The starting design is a 77-residue helical minibinder that rests mainly its first and fourth helices against an SCP2 domain-containing protein from Betaproteobacteria. All structures and outcomes described here are model predictions rather than experimental measurements.

Target: MKKTTTKKVAGEETGVPAQLKALFRSFSKLAEQAGEGRPLLRGLRVAHDPTADRFVVVHAGSRVEFVLTITGDSATRHAEVECRAMDTAGATEASPIASFQFDERGVITESTVSELANEKVDITSGAWSVVAAVLWKNMHAQV

Starting design: RIRELLELVRRTFPDFEEIRRRALPVFRRSPPGEPLSEADRAELDRIFEESGDYEFLRYFVLWNLPELQAYAREEAQ

Co-folded model of the target and the binder:
């Protein structure tokens, strides 16, 4: 009989923080699918860090890091995502090119890109909207 | 400024030129700073949807409309 013992990391989170991390992971998987679903995003890849709450979107020689921070107390708990351009050496810019917050339903409640408000990070249309907007912010920063 | 952005987009997305060719005439129909008419917006939406890149191109227009309108008029001269 095969024992399906899952190795649990000490301090495994439950409740809202765990839900927010699951949403962020779902978002990264949906973001990766944009390269197959949108011709202008062809070749887009997502590099995950399995031990950190971050991933990097790679497209057309550009790299943008998405970093999750879970903030707030039990009544105000939410996710904050900061998006930073990366250079070829892997260093990130000190200032994010975009940032947004989402709640436990995956709904963006605040964003430096105001058009992203009310998008859901865990559905295709929302995830691809966020990726498209952030890639535009990265391109604008280069010119 | 918009020229530098358009050149960057063109180099980044090889299929962009056909979309640009179809969209520039629509931007010519209104002066810089004037909102697009409902008909012009619908035509751009159709162009972007047919390309399969609606979200990306939507933000391009939203954030650069006056500059795109000016560019399109200059290119017609």
């Amino acid at each position: 009989m095969k024992k399906t013992t899952t190795k649990k990391v000490a301090g495994e989170e439950t409740g809202v923080p765990a839900q927010l991390k699951a949403l962020f992971r779902s978002f990264s998987k949906l973001a990766e699918q944009a390269g197959e679903g949108r011709p202008l995003l062809r070749g887009l890849r997502v590099a995950h860090d399995p031990t950190a709450d971050r991933f990097v979107v790679v497209h057309a020689g550009s790299r943008v890091e998405f970093v999750l921070t879970i903030t707030g107390d039990s009544a105000t708990r939410h996710a904050e995502v900061e998006c930073r351009a990366m250079d070829t050496a892997g260093a990130t810019e000190a200032s994010p090119i975009a940032s947004f917050q989402f709640d436990e339903r995956g709904v963006i409640t605040e964003s430096t890109v105001s058009e992203l408000a009310n998008e859901k990070v865990d559905i295709t249309s929302g995830a691809w909207s966020v990726v498209a907007a952030v890639l535009w912010k990265n391109m604008h920063a280069q010119v | 400024r918009i020229r530098e952005l358009l050149e960057l987009v063109r180099r980044t997305f090889p299929d962009f030129e056909e979309i640009r060719r179809r969209a520039l005439p629509v931007f010519r129909r209104s002066p810089p700073g004037e909102p697009l008419s409902e008909a012009d917006r619908a035509e751009l939406d159709r162009i972007f949807e047919e390309s399969g890149d609606y979200e990306f191109l939507r933000y391009f227009v939203l954030w650069n409309l006056p500059e795109l309108q000016a560019y399109a008029r200059e290119e017609a001269q």

The binder's L5, V9, F56, Y59, F60 and W63 surround W136 on a target helix, while L8, T12 and F13 cover nearby target M139. Binder D53 and L57 meet L40 on a target loop, flanked by salt bridges to target R38 and R42. Each new design is compared with the template, the best design so far.

The first edit is D15->E, in helix 2, where the aspartate forms a salt bridge with target R42. It is predicted to be beneficial, and this design becomes the template. Glutamate keeps the bridge, and its extra methylene may reach the arginine more comfortably. Elsewhere, binder F56 gains contact with target L135, while the hydrogen bond and salt bridge to target R38 are lost.

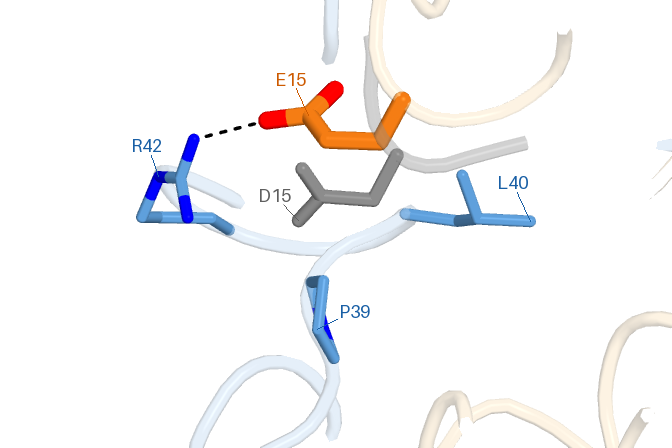
D15->E near target P39, L40 and R42, with the old side chain gray, the new one orange and target residues blue. Throughout, dashed lines are the polar contacts of just the one model drawn; the discussion ignores those that don't recur across predictions.

Next, F13->W and F60->E replace a loop residue touching target L40, H59 and M139 and a helix 4 residue touching target W136. The design is far less likely to bind, by the model, and cannot be placed reliably. Tryptophan may crowd its site, or glutamate may put charge against a nonpolar ring.

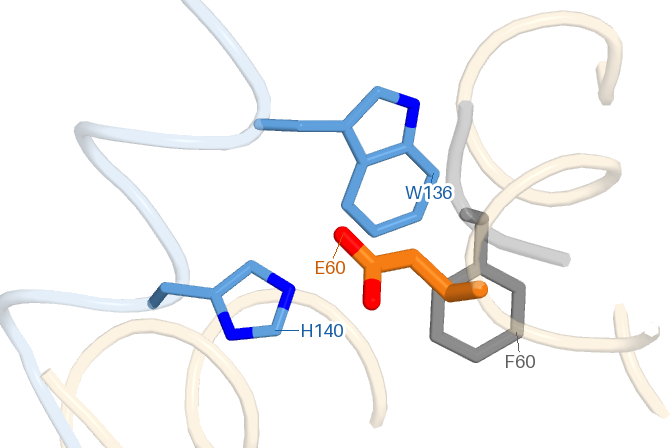
F60->E overlaid on the template's pose, with target W136 and H140.

In helix 1, E4->R and L5->F alter residues that both touch target V143, with L5 also meeting target M139 and H140. The pair is predicted to be strongly deleterious, and the pose is uncertain. Either the reversed charge or the bulkier ring could be responsible.

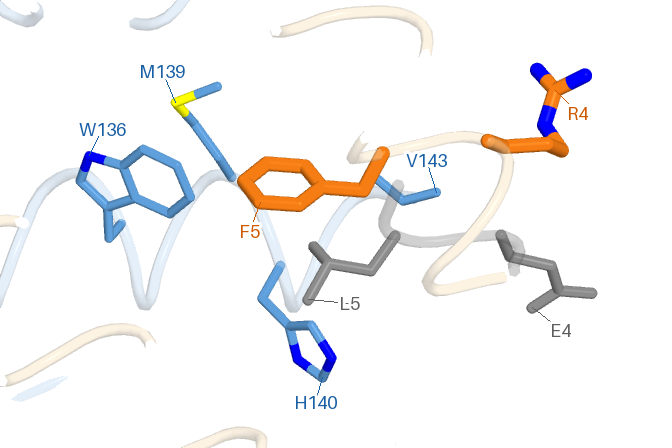
L5->F and E4->R with target W136, M139, H140 and V143.

E4->S shortens the side chain against target V143, while E15->L replaces the partner of target R42. By the model, binding is much less likely, with no dependable pose. Leucine cannot form the salt bridge, a plausible cost, though the serine may also contribute.

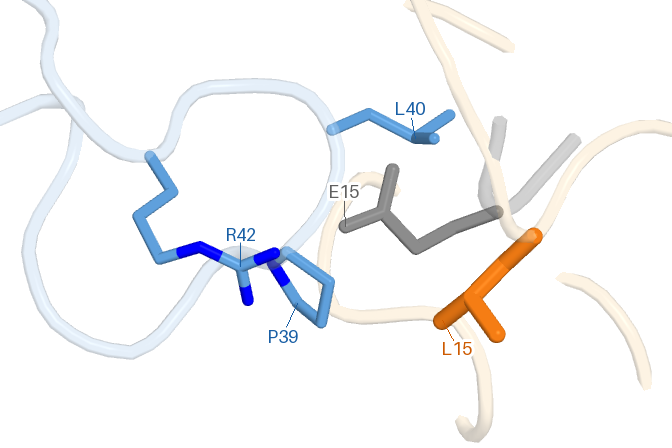
E15->L overlaid on the template's pose, with target P39, L40 and R42.

R1->W changes the binder's first residue, which only grazes target V143. This edit alone is predicted to be strongly deleterious, leaving the placement unresolved. So faint an original contact does not explain the result.

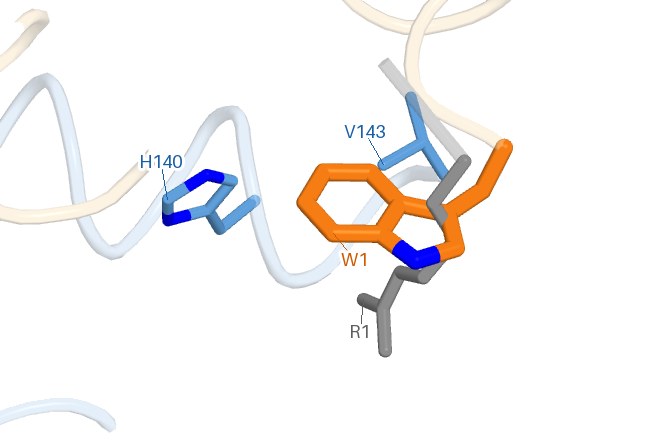
R1->W with target H140 and V143.

In helix 4, N64->D replaces an asparagine that hydrogen-bonds to target H140. The model finds this design far less likely to bind and settles on no clear pose. Aspartate has nearly the same shape, so the likely cause is its negative charge or the loss of the amide's hydrogen-bond donor.

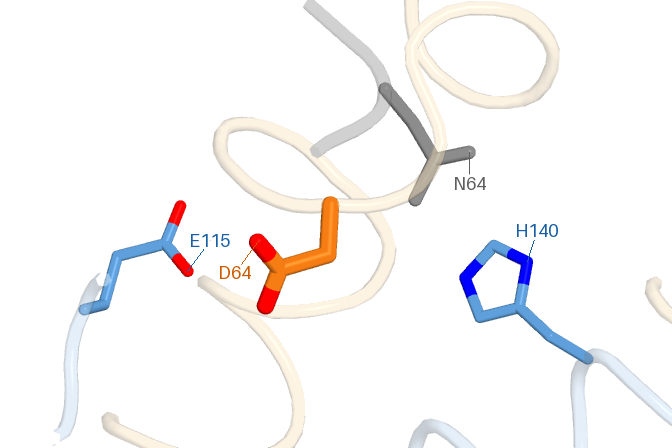
N64->D overlaid on the template's pose, with target E115 and H140.

F16->R and F60->Y edit a helix 2 ring touching target L40 and the ring against target W136. Together they are predicted to be highly deleterious, and no trustworthy complex emerges. Both add polarity at nonpolar contacts, which may be costly to bury.

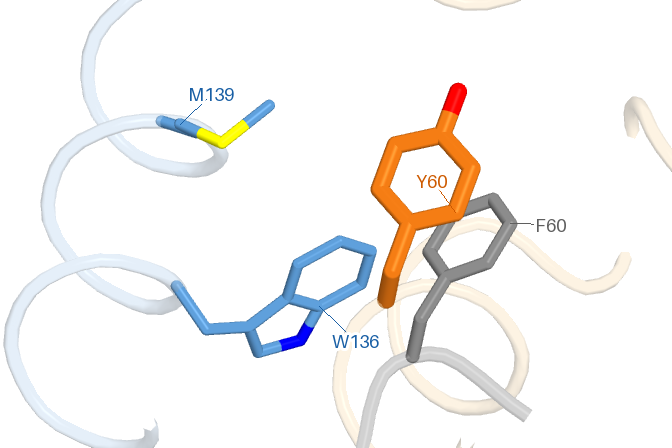
F60->Y with target W136 and M139.

R1->W, at the light contact with target V143, is now combined with E15->F, at the bridge to target R42. Binding is far less likely, by the model, and the pose is unreliable. Since R1->W does this by itself, the design says little about position 15.

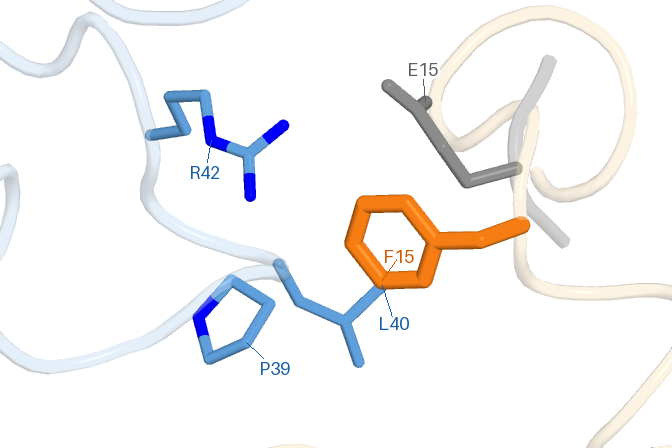
E15->F with target P39, L40 and R42.

F13->Y edits the ring against target L40, H59 and M139. It comes with W63->Q in helix 4, where tryptophan touches target V113, A133, W136 and K137 and hydrogen-bonds to target E115. The pair is predicted to be strongly beneficial and gives the new template. Y13 keeps the ring's contacts and adds a hydrogen bond to target H59. Q63 covers less surface but hydrogen-bonds to the backbone of target A133 and still touches target K137. Well-placed polar groups may explain the gain, though neither edit can be credited alone.

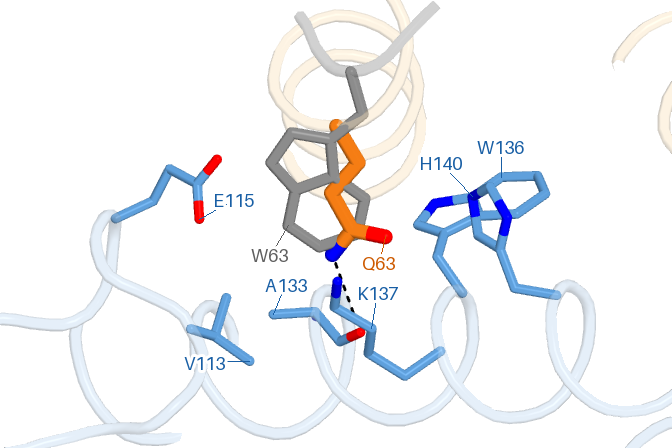
W63->Q with target V113, E115, A133, W136, K137 and H140.

L5->I changes the leucine against target M139 and H140. Alongside it, F56->L replaces a helix 4 ring that touches target L40, L41, A132, L135 and W136, and whose backbone hydrogen-bonds to that tryptophan. This design is much less likely to bind, by the model, and has no well-defined pose. Both edits stay nonpolar, so shape is a likelier cause than polarity.

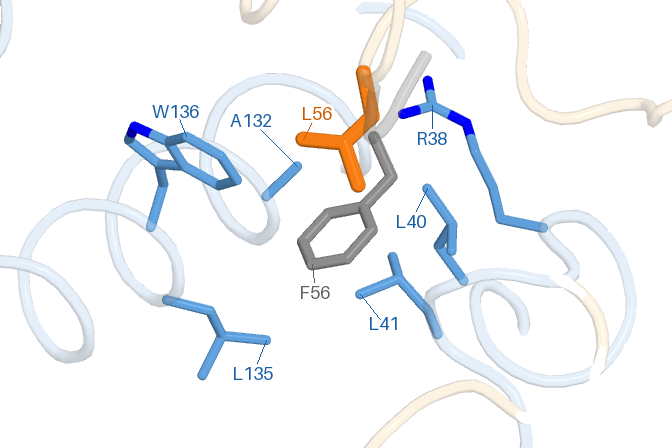
F56->L with target R38, L40, L41, A132, L135 and W136.

E4->R, beside target V143, is paired with V9->T, where valine touches target W136 and M139. The predicted effect is strongly deleterious, with the binder's position in doubt. Threonine may bury a hydroxyl in a nonpolar patch, but E4->R also appears in an earlier, similarly poor design.

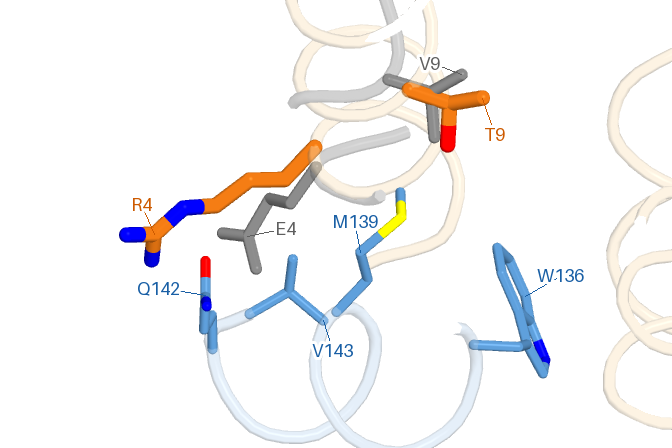
V9->T and E4->R with target W136, M139, Q142 and V143.

Y59->F removes the hydroxyl from a helix 4 ring lying on target E115, L116, S129, A132 and A133. Q63->E charges the residue that bonds to the backbone of target A133. By the model, this design is less likely to bind. F59 trades target E115 for V113, and E63 forms a salt bridge with target K137 but loses the backbone bond. Glutamate cannot donate to a carbonyl, and the new bridge may not make up for that.

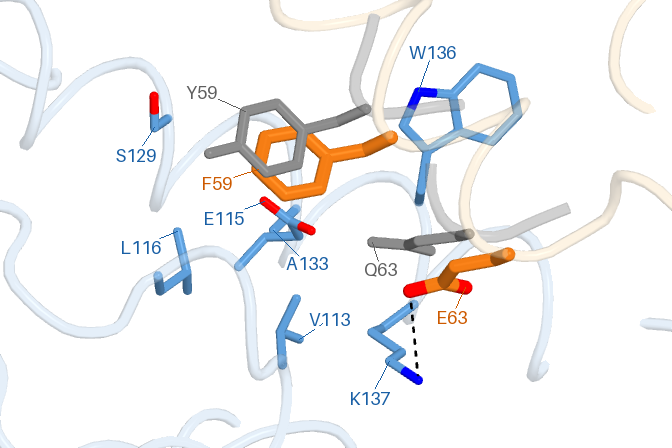
Y59->F and Q63->E with target V113, E115, L116, S129, A133, W136 and K137.

F27->L changes a helix 2 residue with no consistent target contact, and Y59->I replaces the ring spanning target E115, L116, S129, A132 and A133. The combination is predicted to be beneficial and becomes the template. I59 gives up target L116 but reaches target W136, while binder R58 gains a salt bridge to target E119 and a hydrogen bond to target S129. The compact isoleucine may let the helix settle better, although L27, still away from the target, could act through the fold.

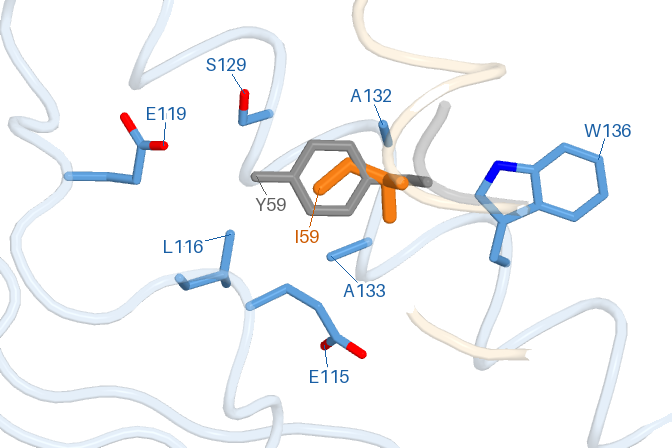
Y59->I with target E115, L116, E119, S129, A132, A133 and W136.

F56->P replaces the ring among target L40, L41, A132, L135 and W136, and N64->Y replaces the hydrogen-bond partner of target H140. This design is more likely to bind, by the model, and takes over as the template. P56 touches target R38 and L40 and retains the backbone bond to target W136. Y64 both hydrogen-bonds to target H140 and lies against it. Binder V9 also gains contact with target M139, and Y13 with target W136. This added packing may offset the lost ring, and proline is often tolerated near the start of a helix.

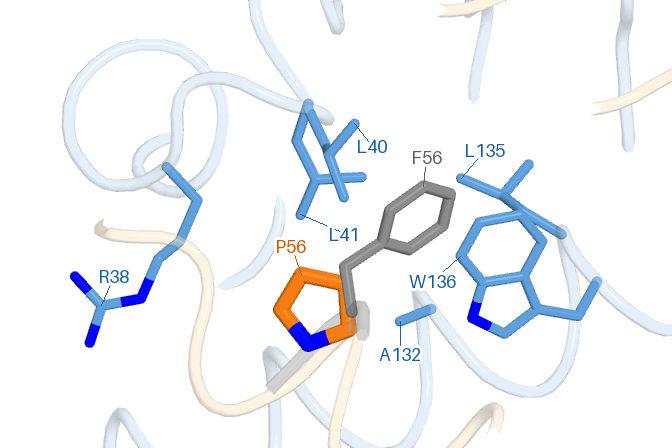
F56->P with target R38, L40, L41, A132, L135 and W136.

L5->F and Y64->W enlarge the leucine on target M139 and H140 and the tyrosine bonded to that histidine. The pair is predicted to be neutral, so the template stays. F5 keeps the leucine's contacts, while W64 loses the hydrogen bond and touches target W136 as well as H140. Gains and losses may cancel, and phenylalanine at position 5 appears tolerable in this setting.

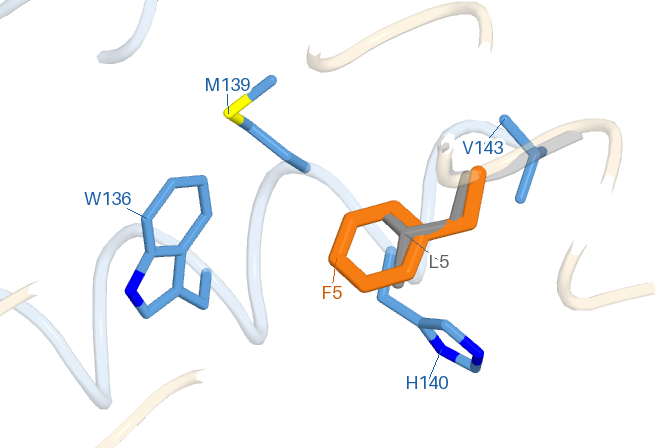
L5->F with target W136, M139, H140 and V143.

R1->W now replaces an arginine that hydrogen-bonds to the backbone of target H140. With it, E55->D shortens a helix 4 residue that bridges to target R38 and touches target S125 and W128. The model rates this design far less likely to bind. W1 rests on target H140 without the hydrogen bond, and D55 keeps the bridge and the W128 contact but loses target S125. Either loss could matter, and R1->W is suspect given its earlier result alone.

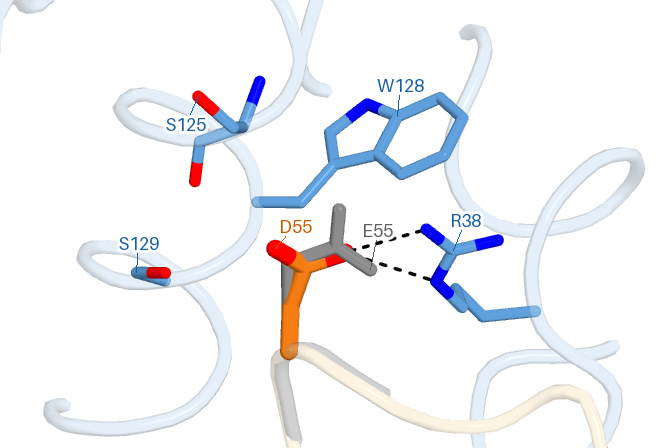
E55->D with target R38, S125, W128 and S129.

E55->I and R58->L replace the helix 4 residues that form salt bridges with target R38 and E119, respectively. The edits are predicted to be severely deleterious, and no convincing pose remains. Nonpolar side chains probably leave those target charges without partners.

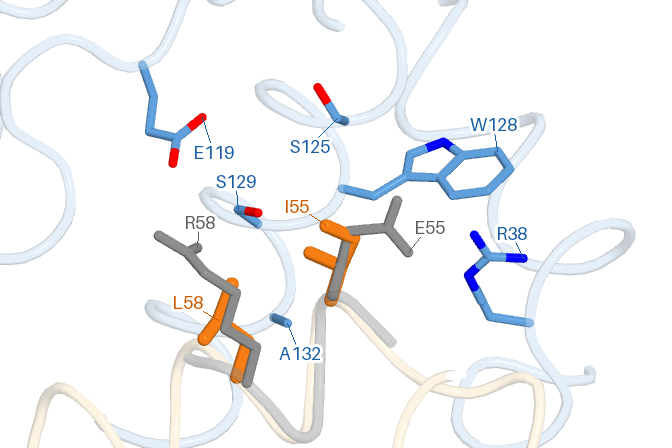
E55->I and R58->L overlaid on the template's pose, with target R38, E119, S125, W128, S129 and A132.

The best design overall carries F13->Y, D15->E, F27->L, F56->P, Y59->I, W63->Q and N64->Y. By the model, it is far more likely to bind than the starting design, and its interface is confidently predicted.

Final design: RIRELLELVRRTYPEFEEIRRRALPVLRRSPPGEPLSEADRAELDRIFEESGDYEPLRIFVLQYLPELQAYAREEAQ

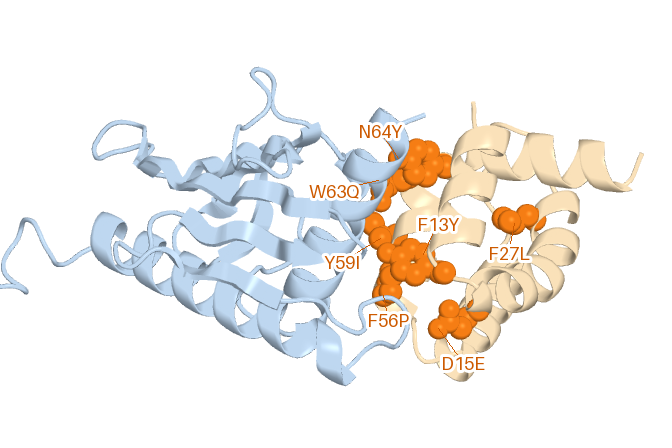
The final complex, with the target pale blue, the binder pale orange and side chains that differ from the start as orange spheres.

For this target, the predictions favor nonpolar cover over its W136, M139 and L40, supplied by binder L5, L8, V9, Y13, L57 and F60. Larger is not always better, since compact P56 and I59 serve where aromatic rings once stood. Around that center, they favor uncharged hydrogen-bonding side chains: binder Y13 for target H59, Q63 for the backbone of target A133, and Y64 for target H140. At the rim, they favor complementary charges, with binder E15 facing target R42, E55 facing target R38, and R58 facing target E119.

The clearest things to avoid are tryptophan at binder position 1 and aspartate at 64, each predicted to be strongly deleterious alone. With less certainty, because the edits come in pairs, the predictions also disfavor removing the rim salt bridges, replacing E4, putting glutamate at 63, or adding polarity at binder positions 9, 16 and 60.